# Tuning a minibinder against a DUF3489 domain-containing protein

The target, a DUF3489 domain-containing protein from Sphingomonadales: MTKASKTASESVDLKAPVPKTKRAIVVALLSRPDGASLAEIVAATDWLAHTARAALTGLKKQGHVLSSVKNDGVRRYRITGGIAQ

The starting binder, 73 residues long: PSLEERIVRLIKRYFPNEPDFLVEDFAEDFMDAVRKGDDRLAFTIIRVYFRNAGLENEKDLRRFFREFMRIVQ

Backbone model:
Amino acid sequence: MTKASKTASESVDLKAPVPKTKRAIVVALLSRPDGASLAEIVAATDWLAHTARAALTGLKKQGHVLSSVKNDGVRRYRITGGIAQ
Amino acid sequence: PSLEERIVRLIKRYFPNEPDFLVEDFAEDFMDAVRKGDDRLAFTIIRVYFRNAGLENEKDLRRFFREFMRIVQ
């Protein structure tokens, strides 16, 4: 009974920091004072652009308070409140 | 009204509490699919946004897609 469902933890690759969910990575990026652009989110997650954008809707649904600013045509997103974790 | 405006209105009917900048993002993803003529991408975008918003009602998903296709045709 040592097989199957636990082999999925093969993601314990030691060449990277202790993995967190990609959602947690996005929350960390957006919690920075300068937030993050879509390009930065995509680079950090390897998501498609539409996946990254849709994830912002998910963060809002989870209770995060999101904001954005647009400078020189580049939108940056921030978490300004909501769930502390 | 422009194609993008019609899409934004459609999005707001299903996502009435979504902040405007997120509605614009949603619309931009759709406009990309329209420019490519890629109906499968459009459907995938709808599914991903609905899933992330917790709107996993398949009936609403299909209705949204049908209305989207009517707008872009």
């Amino acid at each position: 009974m040592t097989k199957a469902s636990k082999t999925a933890s093969e993601s314990v690759d030691l060449k990277a920091p202790v993995p967190k969910t990609k959602r947690a990575i996005v929350v960390a990026l957006l919690s920075r004072p300068d937030g993050a652009s879509l390009a930065e989110i995509v680079a950090a997650t390897d998501w498609l652009a539409h996946t990254a954008r849709a994830a912002l809707t998910g963060l809002k649904k989870q209770g995060h308070v999101l904001s954005s600013v647009k400078n020189d045509g580049v939108r940056r997103y921030r978490i300004t409140g909501g769930i502390a974790q | 009204p422009s194609l993008e405006e019609r899409i934004v209105r459609l999005i707001k009917r299903y996502f009435p509490n979504e902040p405007d900048f997120l509605v614009e993002d949603f619309a931009e993803d759709f406009m990309d699919a329209v420019r490519k003529g890629d109906d499968r991408l459009a459907f995938t975008i709808i599914r991903v946004y609905f899933r992330n918003a917790g709107l996993e009602n398949e009936k609403d998903l299909r209705r949204f897609f049908r209305e989207f296709m009517r707008i872009v045709q």

The target site combines a helical face, carrying H50, R53, A54, L56, T57 and K60, with strand residues L66 to S68, R75 and Y77. Binder E18, in a loop, pairs with target K60. The binder's second helix offers acids to target R53 and R75 and lays F21 on the strands, while its third helix covers target H50 and A54.

All structures and binding outcomes here are computed, not measured. Each mutant is built on the best design so far, initially the starting binder.

## 1. D32E and Y49Q

Would we expect D32E with Y49Q to weaken binding? Yes, much weaker binding is predicted. Binder D32 has no steady contact, but Y49 rests against target R53 and A54. Losing that ring may matter, though the mutant cannot be placed reliably.

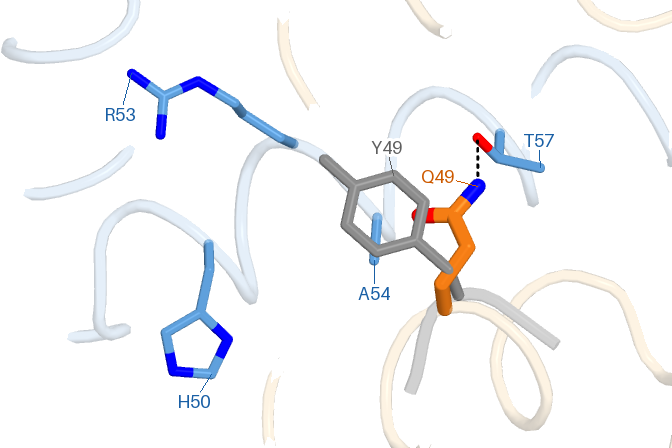
Y49Q, with the old side chain gray, the new one orange, and target H50, R53, A54 and T57 blue. In every panel, a dashed line is a polar contact in that particular model; the text counts only contacts that most of the models share.

## 2. D32E, T44R and Y49Q

What happens to predicted binding with D32E, T44R and Y49Q? It likely stays put, and we keep the starting design. Binder Q49 hydrogen-bonds to target T57, while binder D25 loses its salt bridge to target R53. Only T44R separates this mutant from the first, so it accounts for the recovery. The contacts do not say why: threonine and arginine both just graze target H50.

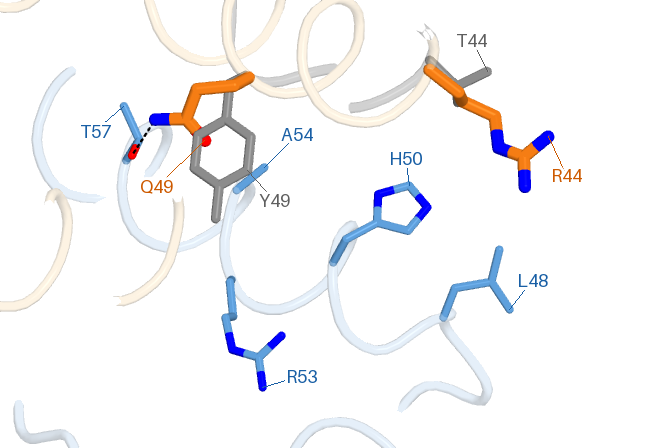
Y49Q and T44R with target H50, R53, A54 and T57.

## 3. D29S, N52E and D60V

Do D29S, N52E and D60V leave binding better or worse? Far worse, by prediction, with no dependable arrangement. Binder D29 originally forms a salt bridge with target R53, binder N52 touches target A54, and binder D60 has no steady partner. We cannot separate their effects.

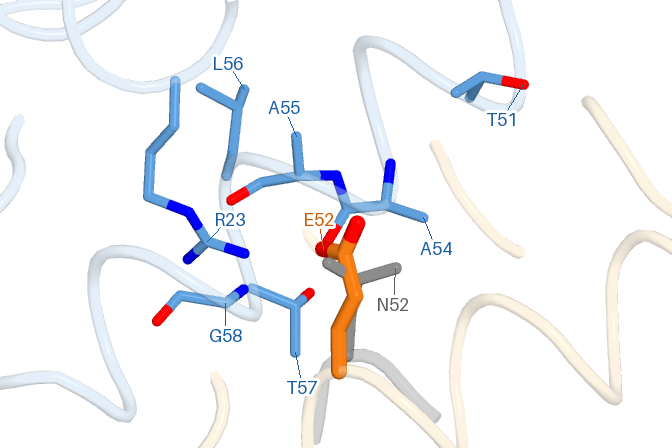
N52E, overlaid on the earlier pose, near target R23, A54, T57 and G58.

## 4. D32E and N52E

Is D32E with N52E expected to keep, gain or lose binding? It is likely to lose a great deal. Both mutants with glutamate at binder position 52 lack a clear placement, hinting that an acid is unwelcome beside target A54.

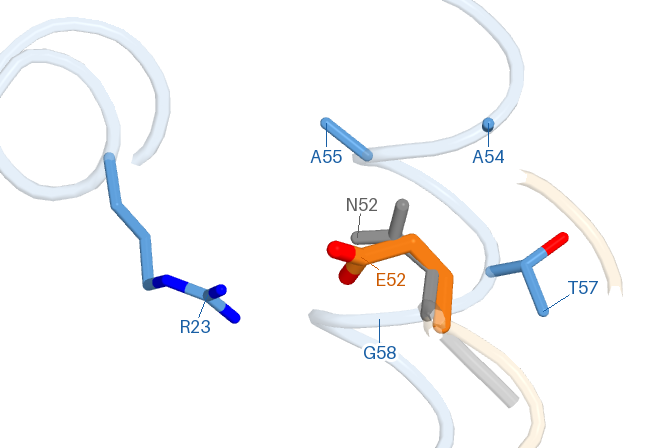
N52E on the earlier pose, with target R23, A54, A55, T57 and G58.

## 5. L22I and N52Y

Is the L22I, N52Y mutant expected to bind worse? Yes, far worse in the prediction, which leaves its position uncertain. Binder L22 originally nestles against target L56. Isoleucine branches nearer the backbone and may fit poorly there, or tyrosine may be too bulky beside target A54.

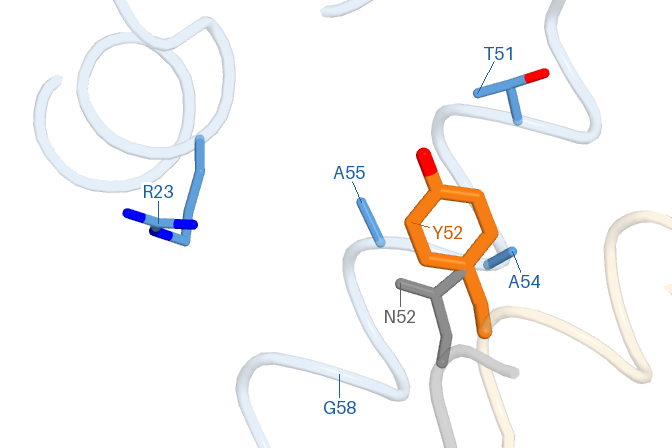
N52Y with target R23, T51, A54, A55 and G58.

## 6. P19M and E28D

Is weaker binding predicted for P19M with E28D? Yes, binding is expected to fall, and the docking is unclear. Binder P19 originally leans on target K60, while binder E28 only brushes target R53. Removing proline may loosen the loop.

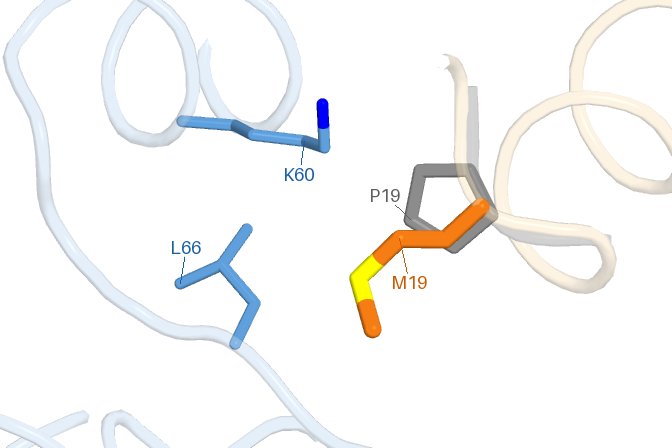
P19M with target K60 and L66.

## 7. E18A, L41Q and A53L

What do E18A, L41Q and A53L do to modelled binding? It likely falls sharply, and no reliable complex emerges. Alanine cannot replace binder E18's salt bridge to target K60 or its hydrogen bond to target T57. That is a plausible cause, although binder L41 and A53, at the interface's edge, change too.

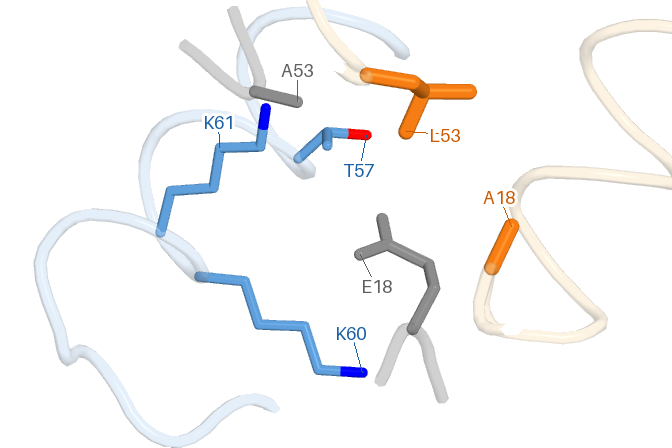
E18A and A53L with target T57, K60 and K61.

## 8. E18D, F21M and I45M

Is binding better or worse with E18D, F21M and I45M? Much worse, the prediction says, without settling on a fit. The acid facing target K60 shortens, the ring on the target strands disappears, and the side chain against target H50 becomes more flexible. Any of these could hurt.

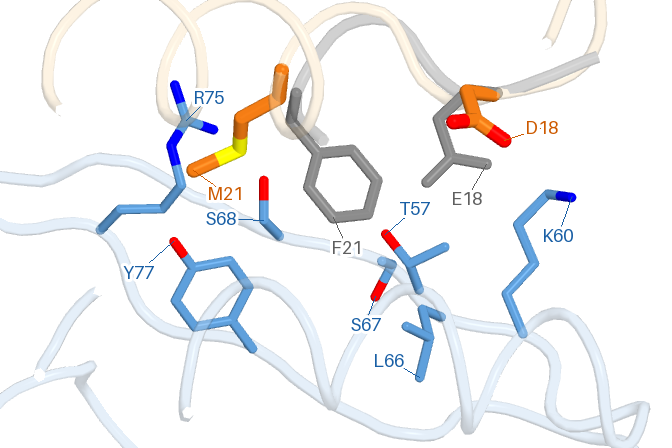
F21M and E18D on the earlier pose, with target K60, L66, S68 and Y77.

## 9. D29S, D32E and D39P

Are D29S, D32E and D39P expected to keep, gain or lose binding? A large gain is likely, and this becomes the best design so far. Binder S29 still touches target H50 but trades aspartate's salt bridge to target R53 for a hydrogen bond. Binder E32, one carbon longer than before, now forms a salt bridge with that arginine. Binder E28 also settles against it, while binder D25 loses its ionic pairing.

Binder P39 makes no steady contact. Since D29S and D32E each appear in earlier losing mutants, they may work as a pair, though proline could help indirectly.

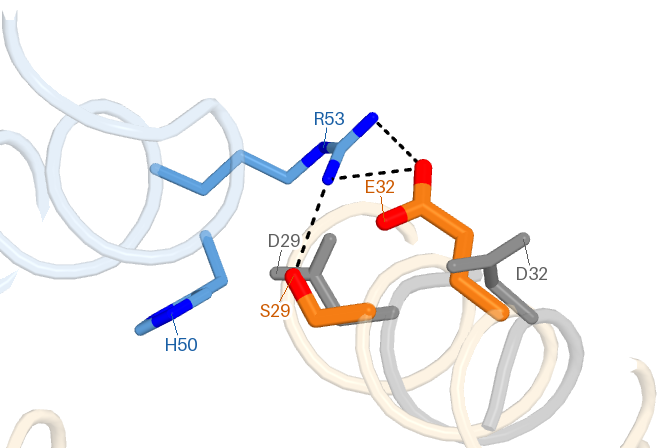
D29S and D32E with target H50 and R53.

## 10. Y49Q and N52I

Is Y49Q with N52I expected to bind worse? No, better binding is predicted, and both mutations carry forward. Binder Y49 lay across target R53, A54 and T57; glutamine keeps the alanine contact and hydrogen-bonds to the threonine. Binder position 52 gives up a hydrogen bond to target R23, and its isoleucine lies against target T57.

Threonine has both a hydroxyl and a methyl group, so one polar and one compact nonpolar neighbor may suit it. The gain comes even though binder E18 loses its own hydrogen bond there.

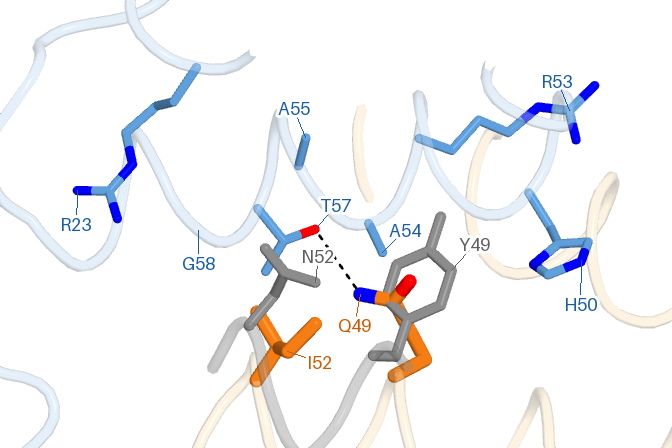
N52I and Y49Q with target R23, R53, A54, T57 and G58.

## 11. P1Q and F30L

Should we expect P1Q with F30L to bind less well? No, we should expect better binding, and this is now the best design so far. Neither position holds a target contact, before or after. Elsewhere, binder L22 gains contact with target L56 and T57, and binder L41 with target H50, while binder E18 and F26 lose some packing. Perhaps the helices settle differently.

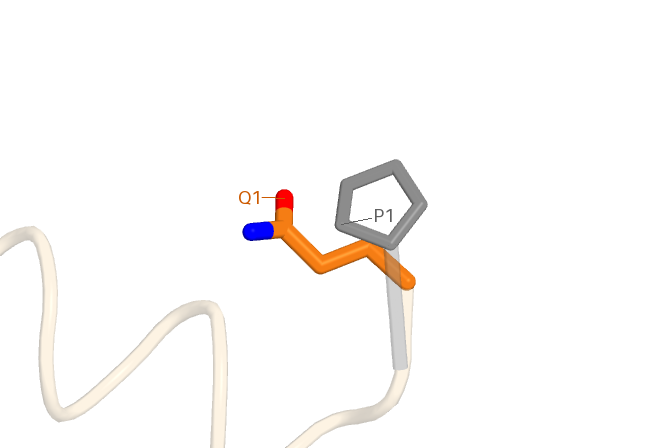
P1Q, with no target residue near enough to draw.

## 12. E24M and E32F

Where does predicted binding go with E24M and E32F? Likely far down, with no trustworthy placement. These binder acids paired with target R75 and R53, respectively, and nonpolar replacements cannot form either salt bridge.

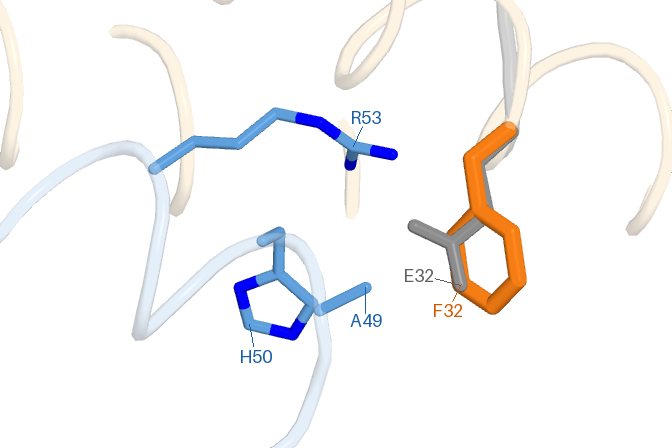
E32F on the earlier pose, with target A49, H50 and R53.

## 13. E28M and A53K

Do E28M and A53K help or harm binding? They are predicted to harm it greatly, leaving the complex unresolved. The binder loses an acid lying against target R53 and gains a lysine near target K61. Both changes plausibly make it a poorer match for this positive surface.

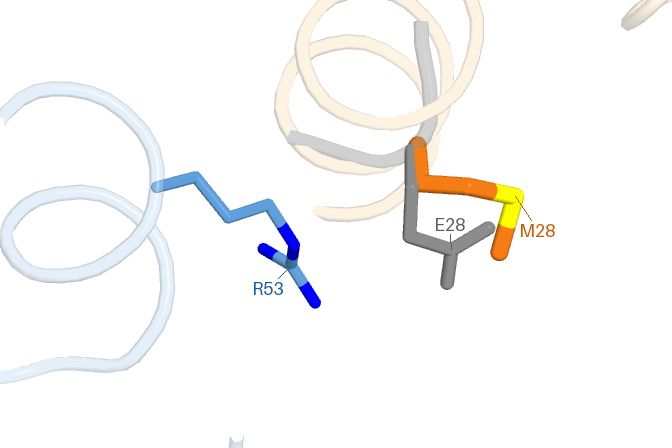
E28M on the earlier pose, beside target R53.

## 14. E18D, D25E and A53Q

Would E18D, D25E and A53Q keep, gain or lose binding? They are expected to lose binding. Yet binder D18 still pairs with target K60, and binder E25 keeps the hydrogen bond to target Y77 while adding a salt bridge to target R53. Binder Q53 stays peripheral, and binder I52 loses contact with target G58. These contacts do not readily explain the decline.

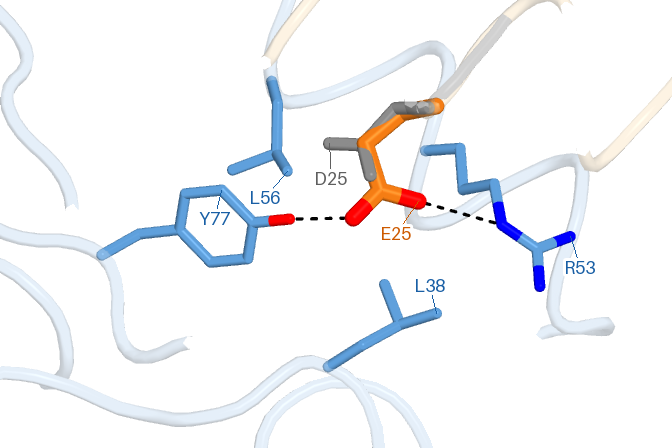
D25E with target L38, R53, L56 and Y77.

## 15. E18P, F21Y and L22I

Is the E18P, F21Y, L22I mutant expected to bind worse? Yes, a steep drop is predicted, with no credible docking. Proline removes the charge facing target K60, tyrosine adds a hydroxyl against the target strands, and isoleucine reshapes the side chain meeting target L56, T57 and K60. None can be blamed alone.

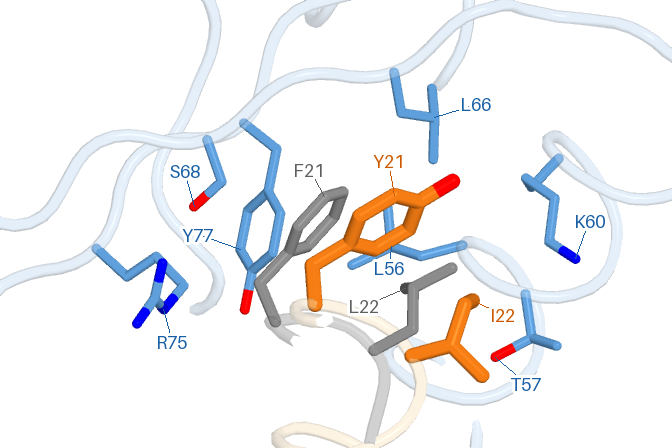
F21Y and L22I on the earlier pose, with target L56, K60, L66 and Y77.

## 16. E28D and A53E

Is weaker binding expected from E28D with A53E? No, comparable binding is predicted, and neither mutation is kept. Binder D28 preserves the contact with target R53. Binder position 53, which only skimmed target K61, now forms a salt bridge with target K60, while binder I52 slips off target G58. The new ion pair brings no evident net benefit.

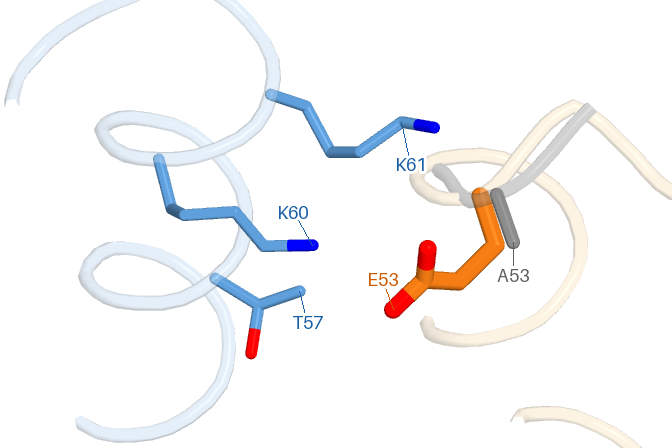
A53E with target T57, K60 and K61.

## 17. E18L, E24Q and E32G

What becomes of computed binding with E18L, E24Q and E32G? It likely plunges, and the binder finds no convincing position. The acids pairing with target K60, R75 and R53 all vanish, which suggests that they matter collectively.

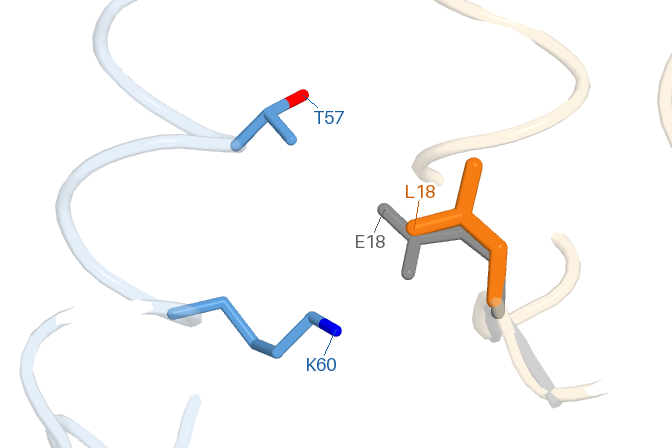
E18L on the earlier pose, with target T57 and K60.

## 18. E18K and Q49Y

Do E18K and Q49Y leave binding better or worse? Far worse, as modelled, with the geometry in doubt. Lysine puts a like charge beside target K60, and tyrosine replaces the glutamine bonded to target T57. Earlier designs accommodate that tyrosine, so charge reversal is the stronger suspect.

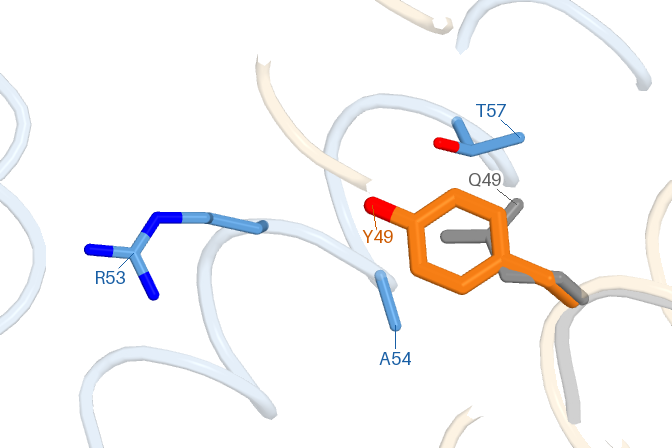
Q49Y on the earlier pose, with target R53, A54 and T57.

## What this target wants

The best design overall is mutant 11, predicted to bind far better than the start. It carries P1Q, D29S, F30L, D32E, D39P, Y49Q and N52I.

Its sequence: QSLEERIVRLIKRYFPNEPDFLVEDFAESLMEAVRKGDPRLAFTIIRVQFRIAGLENEKDLRRFFREFMRIVQ

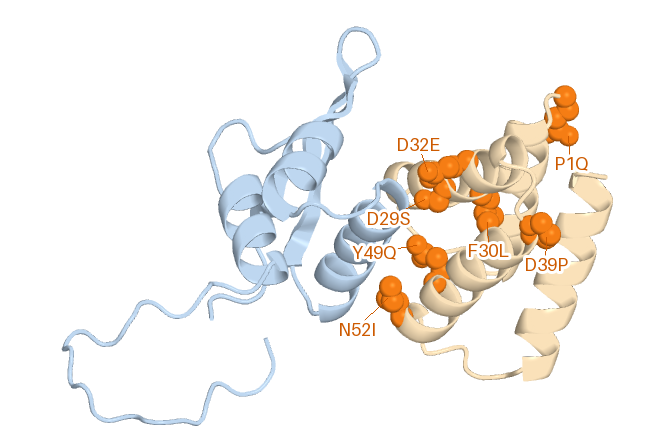
The final complex, with the target pale blue, the binder pale orange and side chains changed from the start as orange spheres.

The predictions favor well-placed acids: binder E18, E24 and E32 facing target K60, R75 and R53, respectively. They also favor hydrogen bonds from binder D25 to target Y77, binder S29 to target R53, and binder Q49 to target T57.

For packing, the favored design sets binder P19 against target K60, the ring of binder F21 on the strands, and binder L22 against target L56. Nonpolar binder L41 and I45 cover target H50, and binder I52 spans target A54, T57, G58 and K61.

The predictions disfavor removing or reversing the interface acids, replacing binder P19, F21 or L22, and putting glutamate or tyrosine at binder position 52, although these mutations all come in combinations. Nor do they automatically reward extra salt bridges. They favor charges that reach their partners while the surrounding packing stays snug.